Target, a DUF222 domain-containing protein from Kineococcus radiotolerans: MPVRQAERVTDEDVPPDVATYQHHLQQLRSVDTDHDHAALTAALNDPDQLAGDAAAVDHLDRVAAQHSSAASFTAWLRQHEDLFPADSYCHHRAQQWLTLKHLQQNPQTPLSLAELDDWTQRQLSHHSDSPPHLRALADSGRTRRIRPLAQARLGQL

Starting antibody Fv: VH: EVKLQESGAELVKPGASVKLSCKASGYNFKKAYMDWVKQRPGQGLEWIGNILPRRGNTNYNEKFKNKATLTVDTSSSTAYMQLSSLTSDDSAVYYCARKDSFLFVVGGPPLVFWGQGTSVTVSS VL: DIVMTQSQKFMSTSVGDRVSITCKASQNKYFYYSWYQQKPGKSPKPLIYWGSTRDTGVPDRFTGSRSGTDFTLTISNVQSEDLADYFCEQNQRIPYTFGAGTKLELK

In silico complex, binder last:
Amino acid sequence: MPVRQAERVTDEDVPPDVATYQHHLQQLRSVDTDHDHAALTAALNDPDQLAGDAAAVDHLDRVAAQHSSAASFTAWLRQHEDLFPADSYCHHRAQQWLTLKHLQQNPQTPLSLAELDDWTQRQLSHHSDSPPHLRALADSGRTRRIRPLAQARLGQL
Amino acid sequence: EVKLQESGAELVKPGASVKLSCKASGYNFKKAYMDWVKQRPGQGLEWIGNILPRRGNTNYNEKFKNKATLTVDTSSSTAYMQLSSLTSDDSAVYYCARKDSFLFVVGGPPLVFWGQGTSVTVSS
Amino acid sequence: DIVMTQSQKFMSTSVGDRVSITCKASQNKYFYYSWYQQKPGKSPKPLIYWGSTRDTGVPDRFTGSRSGTDFTLTISNVQSEDLADYFCEQNQRIPYTFGAGTKLELK
């Protein structure tokens, strides 16, 4: 059953799961990443686990994007190790980011596309400037969107 | 600093069982996998399996699933491995070890933190 | 299972020499592997991971390389402290698997 009206979206009540997500995003964006542990803990411990986890992953993605190297992002991750159990979404996303950053720092490293998930392949197709990486993705990228994007970007090099 | 302290050497008879321990400190024990590795002289290293303490879930090398049982006591930050129906082939040094998840790169992270090893000798 | 084969159990060399320790994977599925060093009476320690990345404090005379399913650890200008067992490992697929090891001996 849809929760939205058939009419145009208005400034009326935000659904509780969206409100929870936006609350945590606001809290996380209001603190500097050297002081974000309490806000991230609050998101991860929210009774609405889907909304809290989504906000935590959004924050992790934002922090990862701020770091140009795997080493500097790793320093942030170690400060938050207690928040990221090995079986959590955030732990998995952190590993995806570390993989991506290492491949970006090592443009001659061959890709094992069978071992790279769709998210990582998509990130490389959008952001890699490595001709070997783009060629592998153009030839054997997993999705119909990845292969043409990598081909177009390879042609622009 | 991550430290893994293993129990002392064991001398046991064929057919018996033994329970080895690995006490962890310097990290959140519940939130990282603990791996176990067997080393026989001249035979190299064999991965036995791992356990995630917070859920108790395990992955076993099929070769060892009827030999080794991995458990934890989260209140003492201690991992255990029970070896059953011991034979001379079970005589080895057994290590607990942990990956550094944040040293992760393509190809998976290596086992960085190792206990000192527990020698098990099975003799008749 | 991925079998990692180190065909030479022992290698003898002299200080200053160049030695290559080889490891062969049974399948061409992984682009990266790790090398571990184990000195007598000690636990294994990672030496090289990701095929060519040295762990902290590892001298640059240690290099890793790959050709297909063949992985090579090369030690240039061998020193007496390099006397150890060397193991390769794949750790992308359960069960994780190791080579049987190569013992480097100095004459």
């Amino acid at each position: 059953m849809p929760v939205r009206q058939a009419e145009r979206v208005t400034d009326e009540d935000v659904p509780p799961d969206v409100a929870t997500y936006q609350h945590h995003l606001q809290q996380l964006r209001s603190v500097d990443t050297d002081h974000d542990h309490a806000a991230l803990t609050a998101a991860l411990n929210d009774p609405d686990q889907l909304a809290g986890d989504a906000a935590a992953v959004d924050h992790l993605d934002r922090v990862a994007a701020q770091h140009s190297s795997a080493a500097s992002f790793t320093a942030w991750l170690r400060q938050h190790e207690d928040l990221f159990p090995a079986d959590s979404y955030c732990h998995h996303r952190a590993q995806q980011w570390l993989t991506l950053k290492h491949l970006q720092q090592n443009p001659q490293t061959p890709l094992s596309l069978a071992e790279l998930d769709d998210w990582t392949q998509r990130q490389l197709s959008h952001h890699s400037d490595s001709p070997p990486h783009l060629r592998a993705l153009a030839d054997s990228g997993r999705t119909r969107r990845i292969r043409p994007l990598a081909q177009a970007r390879l042609g622009q090099l | 600093e991550v430290k893994l302290q293993e129990s002392g050497a064991e001398l046991v008879k064929p057919g018996a069982s033994v329970k080895l321990s690995c006490k962890a400190s310097g990290y959140n024990f519940k939130k990282a996998y603990m791996d176990w590795v067997k080393q026989r002289p001249g035979q190299g290293l064999e991965w036995i399996g791992n356990i995630l303490p917070r859920r108790g879930n395990t992955n076993y090398n099929e070769k060892f699933k009827n030999k080794a049982t991995l458990t934890v006591d989260t209140s003492s930050s201690t991992a255990y491995m029970q070896l059953s129906s011991l034979t001379s082939d079970d005589s080895a040094v057994y290590y607990c070890a942990r990956k550094d998840s944040f040293l992760f790169v393509v190809g998976g992270p290596p086992l960085v933190f190792w206990g000192q090893g527990t020698s098990v000798t099975v003799s008749s | 299972d991925i079998v990692m084969t180190q065909s030479q159990k022992f290698m003898s060399t002299s200080v200053g020499d160049r030695v290559s320790i080889t490891c062969k994977a049974s399948q061409n599925k992984y682009f990266y592997y790790s090398w571990y060093q184990q000195k007598p009476g000690k636990s294994p320690k990672p030496l090289i991971y990701w095929g060519s990345t040295r762990d902290t404090g590892v001298p640059d005379r240690f290099t890793g390389s790959r050709s297909g399913t063949d992985f090579t650890l090369t030690i240039s200008n061998v020193q007496s402290e390099d006397l150890a067992d060397y193991f390769c490992e794949q750790n992308q697929r359960i069960p994780y698997t190791f080579g049987a090891g190569t013992k480097l001996e100095l004459k």

The site combines a helical surface, including Leu77, Arg78, Glu81, His91 and Leu98, with a loop running from Phe84 to Asp87 and a separate patch around Thr109, Ser112 and Glu115. Antibody residues are marked VH or VL and numbered sequentially along each chain; unmarked residues belong to the target. All structures and binding effects here are computed estimates that only experiments could confirm. Each trial makes a swap in the current lead, initially the starting antibody.

Trial 1. What does VH Val106→Leu do in CDR-H3?

Result: The swap is computed to be neutral, and the lead is unchanged. Valine touches Thr99 and Leu103, while leucine keeps only Thr99. Nearby, the VH Ser101 backbone gains a hydrogen bond to Gln95, so loss and gain may offset each other.

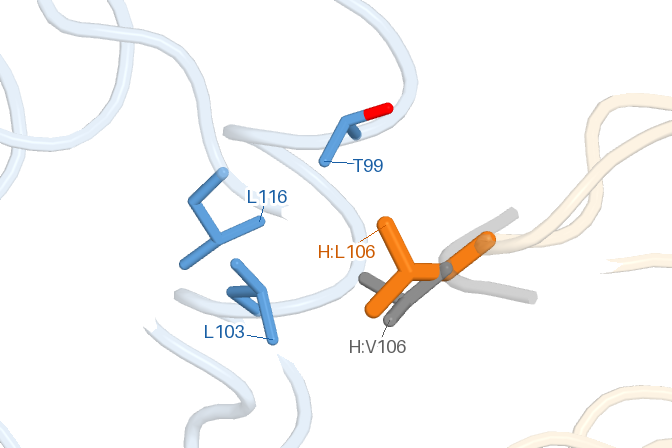
VH Val106→Leu beside Thr99, Leu103 and Leu116, with the old side chain gray, the new one orange and target residues blue. In every panel, a dashed line is a polar contact in that particular model; a bond that most other predictions lack is treated as absent in the text.

Trial 2. How does VH Leu52→Phe fare in CDR-H2?

Result: It is computed to be strongly unfavorable and is dropped. Leucine rests against Asp87, but the phenylalanine variant has no reliable pose. A rigid ring may fit poorly beside this loop, though there are no dependable contacts to confirm that.

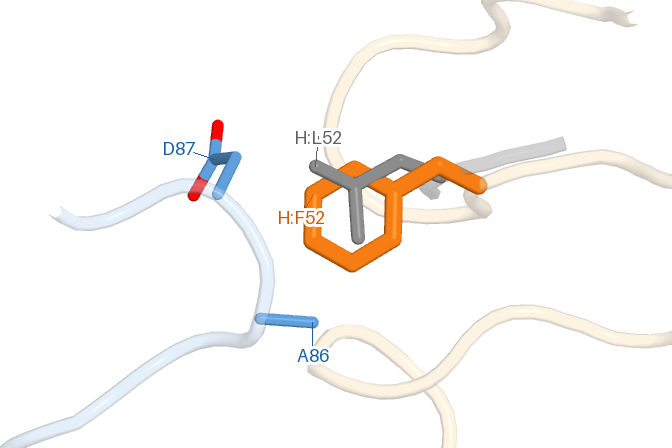
VH Leu52→Phe with Ala86 and Asp87.

Trial 3. What follows from VH Phe102→Leu in CDR-H3?

Result: This swap is computed to be highly unfavorable, so phenylalanine stays. Its ring lies against Leu77, Glu81 and His91; with leucine, the complex cannot be modelled with confidence. Both side chains are hydrophobic, which suggests that size or flatness also matters here.

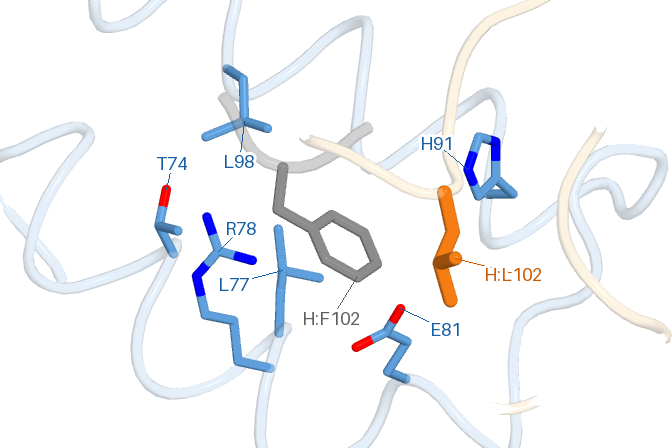
VH Phe102→Leu, laid onto the earlier design's pose, with Leu77, Glu81, His91 and Leu98.

Trial 4. How does the interface respond to VH Lys31→Phe in CDR-H1?

Result: The change is computed to be favorable, and the variant becomes the current lead. Lysine hydrogen-bonds to the Asp82 backbone and touches Pro85. Phenylalanine gives up that bond but lies across Asp82, Leu83 and Pro85, keeping the backbone-to-backbone hydrogen bond with Ala86. The VH Ser101 backbone also gains a bond to Gln95. Covering the nonpolar leucine and proline probably repays the lost polar contact.

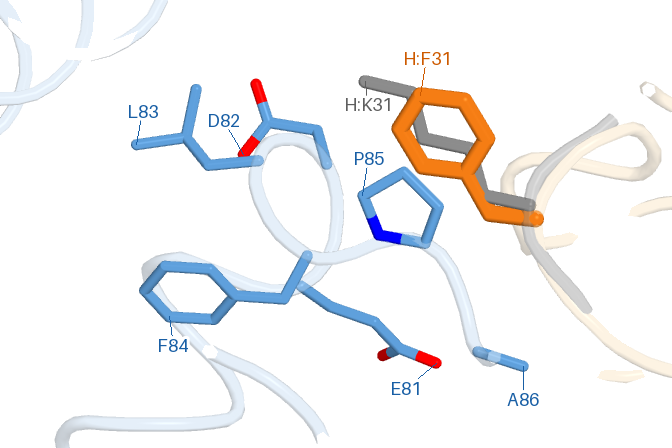
VH Lys31→Phe with Asp82, Leu83, Pro85 and Ala86.

Trial 5. What happens with VH Phe102→Trp?

Result: Tryptophan is computed to be favorable and is carried forward. In the lead entering this trial, phenylalanine contacts Leu77, Glu81, Phe84, His91 and Leu98. The larger indole ring keeps these and also reaches Arg78, Ala94 and Gln95. It seems to fill the space between the helices more completely, consistent with the smaller leucine's poor showing.

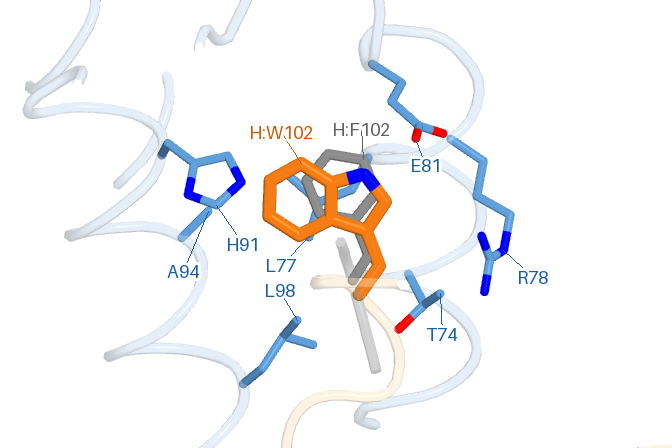
VH Phe102→Trp among Leu77, Arg78, Glu81, His91, Ala94 and Leu98.

Trial 6. What is the effect of VL Arg93→Ser in CDR-L3?

Result: The effect is computed to be negligible, and arginine is retained. Its salt bridge to Glu115 disappears, serine finds no lasting partner, and VL Tyr32 stops packing against Ser112. The bridge evidently adds little, perhaps because water competes well for these charges.

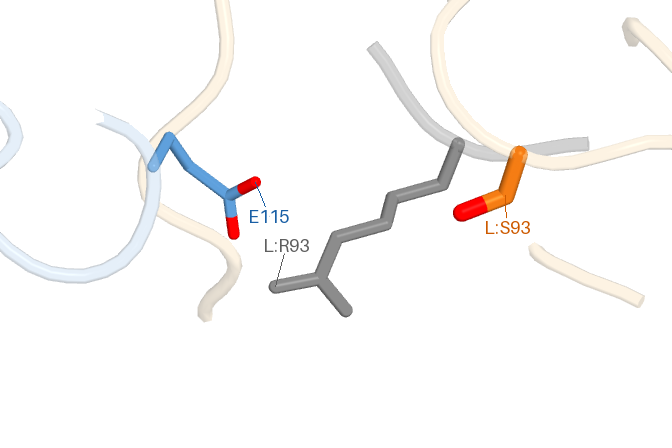
VL Arg93→Ser with Glu115.

Trial 7. How does VH Arg98→Val play out at the base of CDR-H3?

Result: The swap is computed to be strongly unfavorable and is discarded. Arginine forms a salt bridge with Glu81, whereas the short, uncharged valine makes no stable contact. The antibody shifts, separating VL Tyr32 from Ser112 and VL Trp50 from Thr109. A new bridge from VL Arg66 to Glu115 does not compensate. Unlike the pair in trial 6, the Glu81 bridge appears to hold the antibody in position.

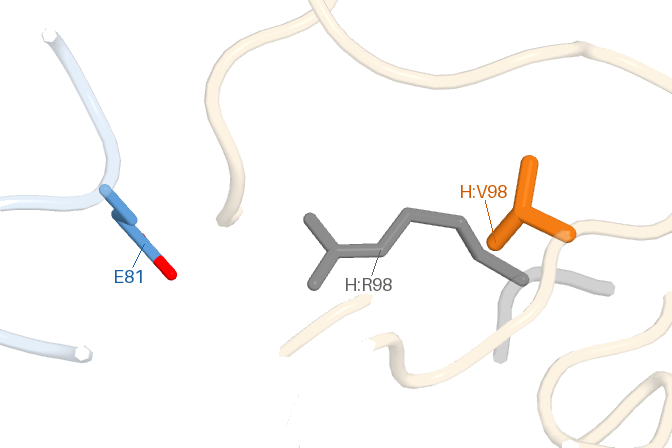
VH Arg98→Val with Glu81.

Trial 8. What comes of VH Ser101→Gly in CDR-H3?

Result: Glycine is computed to be unfavorable, leaving the lead as it is. Serine hydrogen-bonds to His91, while glycine offers only a backbone bond to Gln95. VL Trp50 also loses touch with Thr109. Removing the side chain probably costs a useful hold on His91 and may loosen the loop.

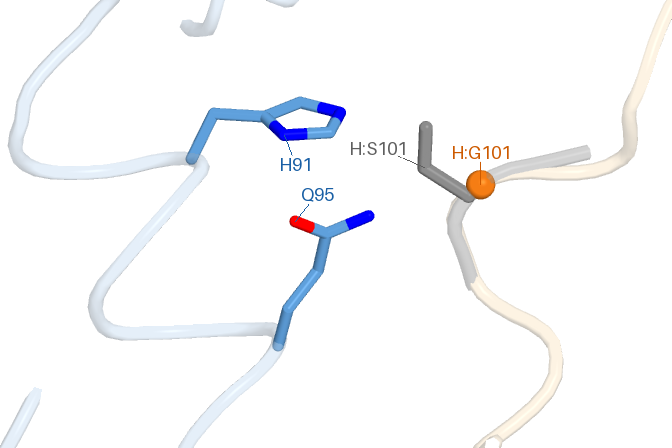
VH Ser101→Gly with His91 and Gln95.

Trial 9. What does VL Tyr32→Arg do in CDR-L1?

Result: It is computed to be very unfavorable, and tyrosine remains. Tyrosine hydrogen-bonds to the backbone of Pro110 and Ser112 and packs against Ser112. Arginine settles on nothing, even with the acidic Glu115 nearby, and the contact between VL Trp50 and Thr109 goes too. A rigid ring with a polar tip seems to suit this loop better than a flexible charge.

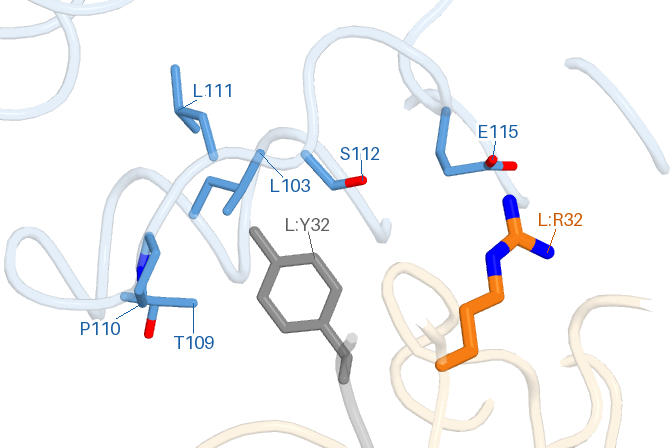
VL Tyr32→Arg with Thr109, Pro110, Ser112 and Glu115.

Trial 10. How does VH Trp102→Lys compare?

Result: Lysine is computed to be unfavorable and is not kept. The antibody adopts a different pose, and tryptophan's broad footprint between the helices shrinks to a contact with Glu81. A slender, charged chain presumably cannot cover Leu77, Ala94 and Leu98 as the ring does, although the changed pose complicates the comparison.

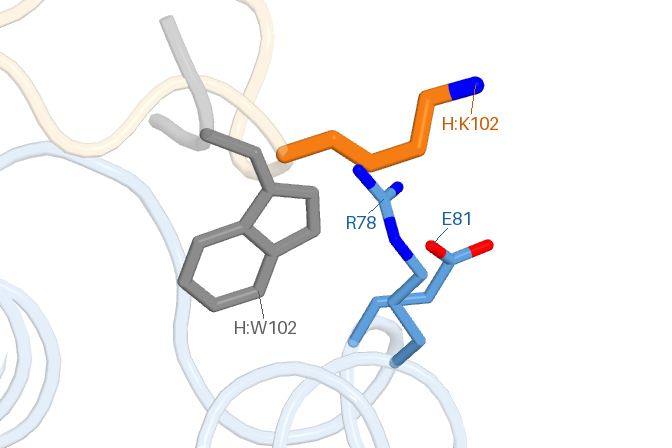
VH Trp102→Lys, with the old binder laid onto the new pose, beside Arg78 and Glu81.

Trial 11. What happens with VH Ser101→Tyr?

Result: The swap is computed to be favorable, giving a new current lead. Serine's hydrogen bond to His91 gives way to packing against both His91 and Ala86. A ring spanning helix and loop apparently offers more than the small hydroxyl group, so glycine's loss need not mean that the hydrogen bond itself is essential.

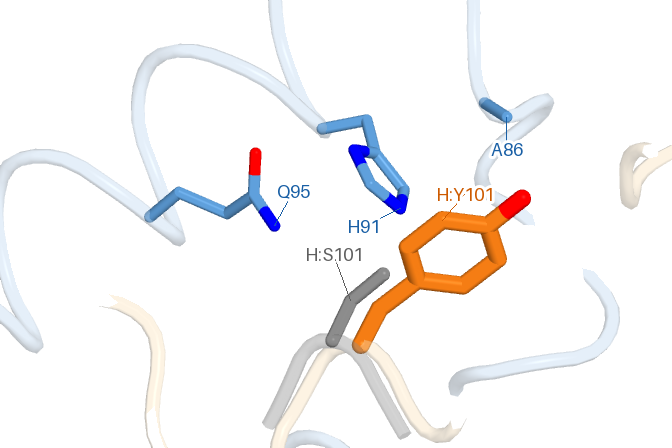
VH Ser101→Tyr with Ala86, His91 and Gln95.

Trial 12. What is the effect of VH Pro109→Thr in CDR-H3?

Result: Threonine is computed to be strongly unfavorable, so proline stays. Proline only grazes Gln95, and threonine has no persistent contact. Elsewhere, VH Arg55 gains packing on Asp87, VH Tyr101 reaches Glu81 and the Phe84 backbone, and VL Tyr32 leaves Glu115. These contacts do not explain so large a penalty. Proline restricts the backbone and may help shape CDR-H3.

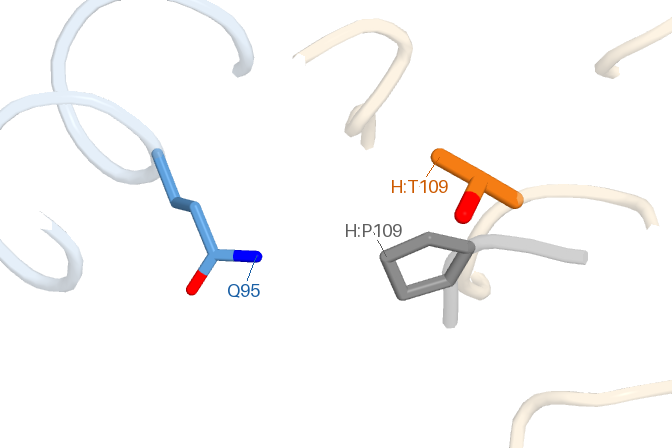
VH Pro109→Thr with Gln95.

Trial 13. How does VH Asp100→Trp fare in CDR-H3?

Result: This change is computed to be highly unfavorable and is set aside. Aspartate's salt bridge with Arg78 becomes simple packing. VH Tyr101 gains Gln95 and the VH Trp102 backbone bonds to Thr74, but VH Trp102 loses Arg78 and VL Tyr32 loses Ser112. The likely cost is covering a positive charge while taking away its partner.

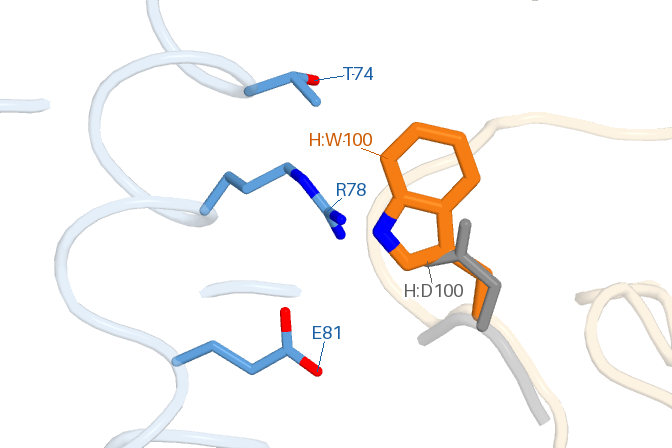
VH Asp100→Trp with Thr74, Arg78 and Glu81.

Trial 14. What follows from VH Tyr101→Lys?

Result: The swap is computed to be strongly unfavorable, and the lead stands. Lysine still touches His91 and hydrogen-bonds to the Phe84 backbone, but it gives up Ala86. VH Trp102 gains Phe84 and VH Phe104 gains Leu98, while VL Tyr32 loses Glu115. The additions apparently cannot replace a flat ring across Ala86 and His91.

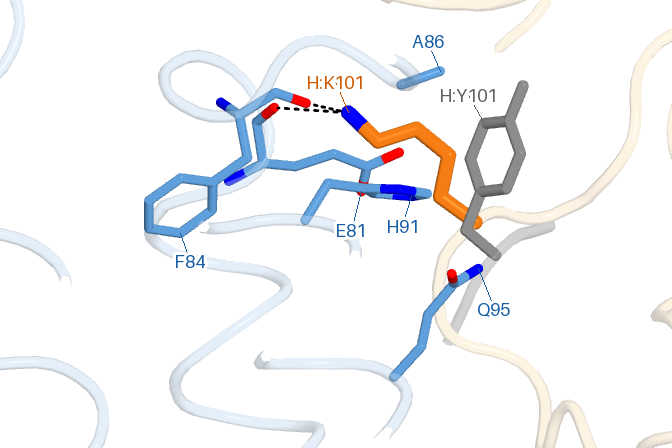
VH Tyr101→Lys with Phe84, Ala86 and His91.

Trial 15. What does VH Asp100→Arg do?

Result: Arginine is computed to be very unfavorable and is dropped. Aspartate pairs with Arg78, whereas the variant yields no trustworthy pose. Repulsion between like charges is plausible. Since tryptophan also fares badly, the simplest reading is that this position needs a compact acid.

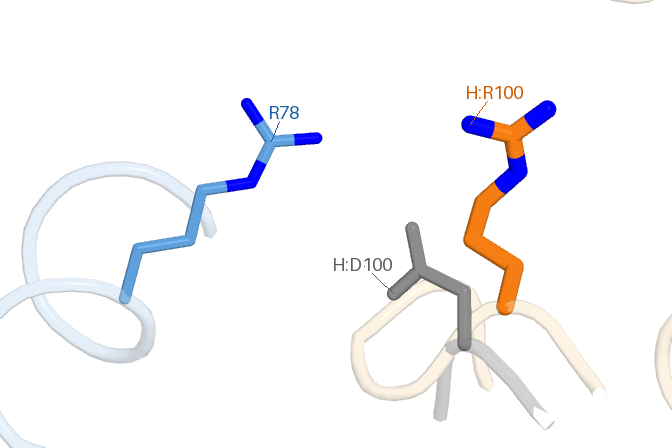
VH Asp100→Arg with Arg78.

Trial 16. How does the design respond to VH Tyr101→Gln?

Result: Glutamine is computed to be strongly unfavorable, so tyrosine is kept. As with lysine, His91 stays in contact, Ala86 is lost, VH Trp102 gains Phe84 and VL Tyr32 leaves Glu115. Because glutamine is uncharged, the missing ring is a likelier explanation for both results than lysine's charge.

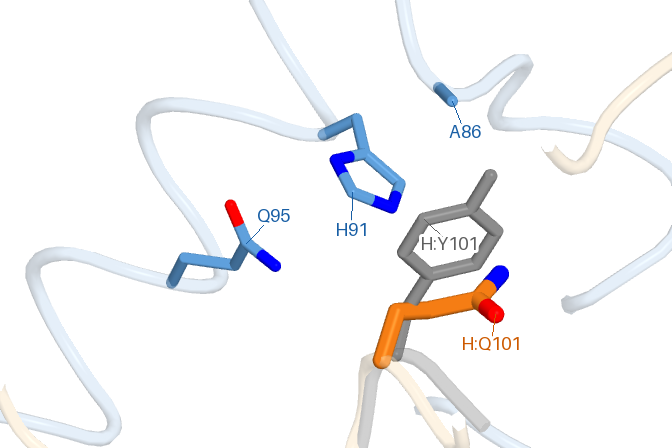
VH Tyr101→Gln with Ala86, His91 and Gln95.

Trial 17. What comes of VL Asn28→Thr in CDR-L1?

Result: The swap is computed to be neutral and is not adopted. Neither residue makes a lasting contact with the target, which probably explains why exchanging these small polar side chains matters so little.

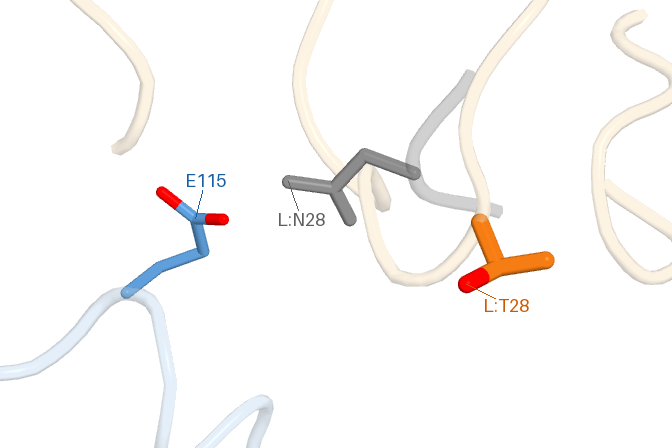
VL Asn28→Thr with Glu115.

The best design is the lead from trial 11, carrying VH Lys31→Phe + VH Ser101→Tyr + VH Phe102→Trp. Together the swaps are computed to be strongly favorable relative to the start, and the interface is modelled with confidence.

Final sequence: VH: EVKLQESGAELVKPGASVKLSCKASGYNFKFAYMDWVKQRPGQGLEWIGNILPRRGNTNYNEKFKNKATLTVDTSSSTAYMQLSSLTSDDSAVYYCARKDYWLFVVGGPPLVFWGQGTSVTVSS VL: DIVMTQSQKFMSTSVGDRVSITCKASQNKYFYYSWYQQKPGKSPKPLIYWGSTRDTGVPDRFTGSRSGTDFTLTISNVQSEDLADYFCEQNQRIPYTFGAGTKLELK

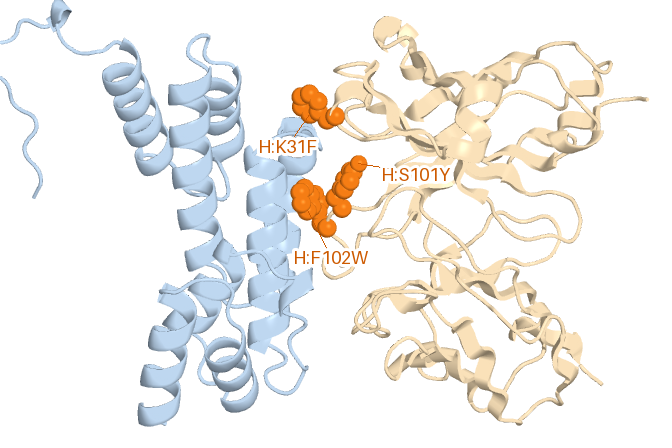
The whole final complex, with the target pale blue, the binder pale orange and the side chains that differ from the start as orange spheres.

For this target, the predictions favor aromatic packing supported by specific charge pairs. VH 102 wants a large ring, best of all tryptophan among those tried, between Leu77, His91, Ala94 and Leu98. VH 101 favors tyrosine across Ala86 and His91, and VH 31 favors phenylalanine along Asp82 to Pro85. VH Arg98 should face Glu81 and VH Asp100 should face Arg78. VH Leu52 beside Asp87, VL Tyr32 beside Ser112 and VH Pro109 within CDR-H3 are also worth preserving. VH Arg54 and VH Arg55 form salt bridges with Asp87, though their importance is untested.

The predictions argue against smaller or flexible polar replacements for the rings at VH 101, VH 102 and VL 32, against breaking the Arg78 and Glu81 salt bridges, and against adding rings indiscriminately, as VH 52 and VH 100 show. VH 106, VL 28 and VL 93 tolerate the swaps tried, with no predicted gain in binding.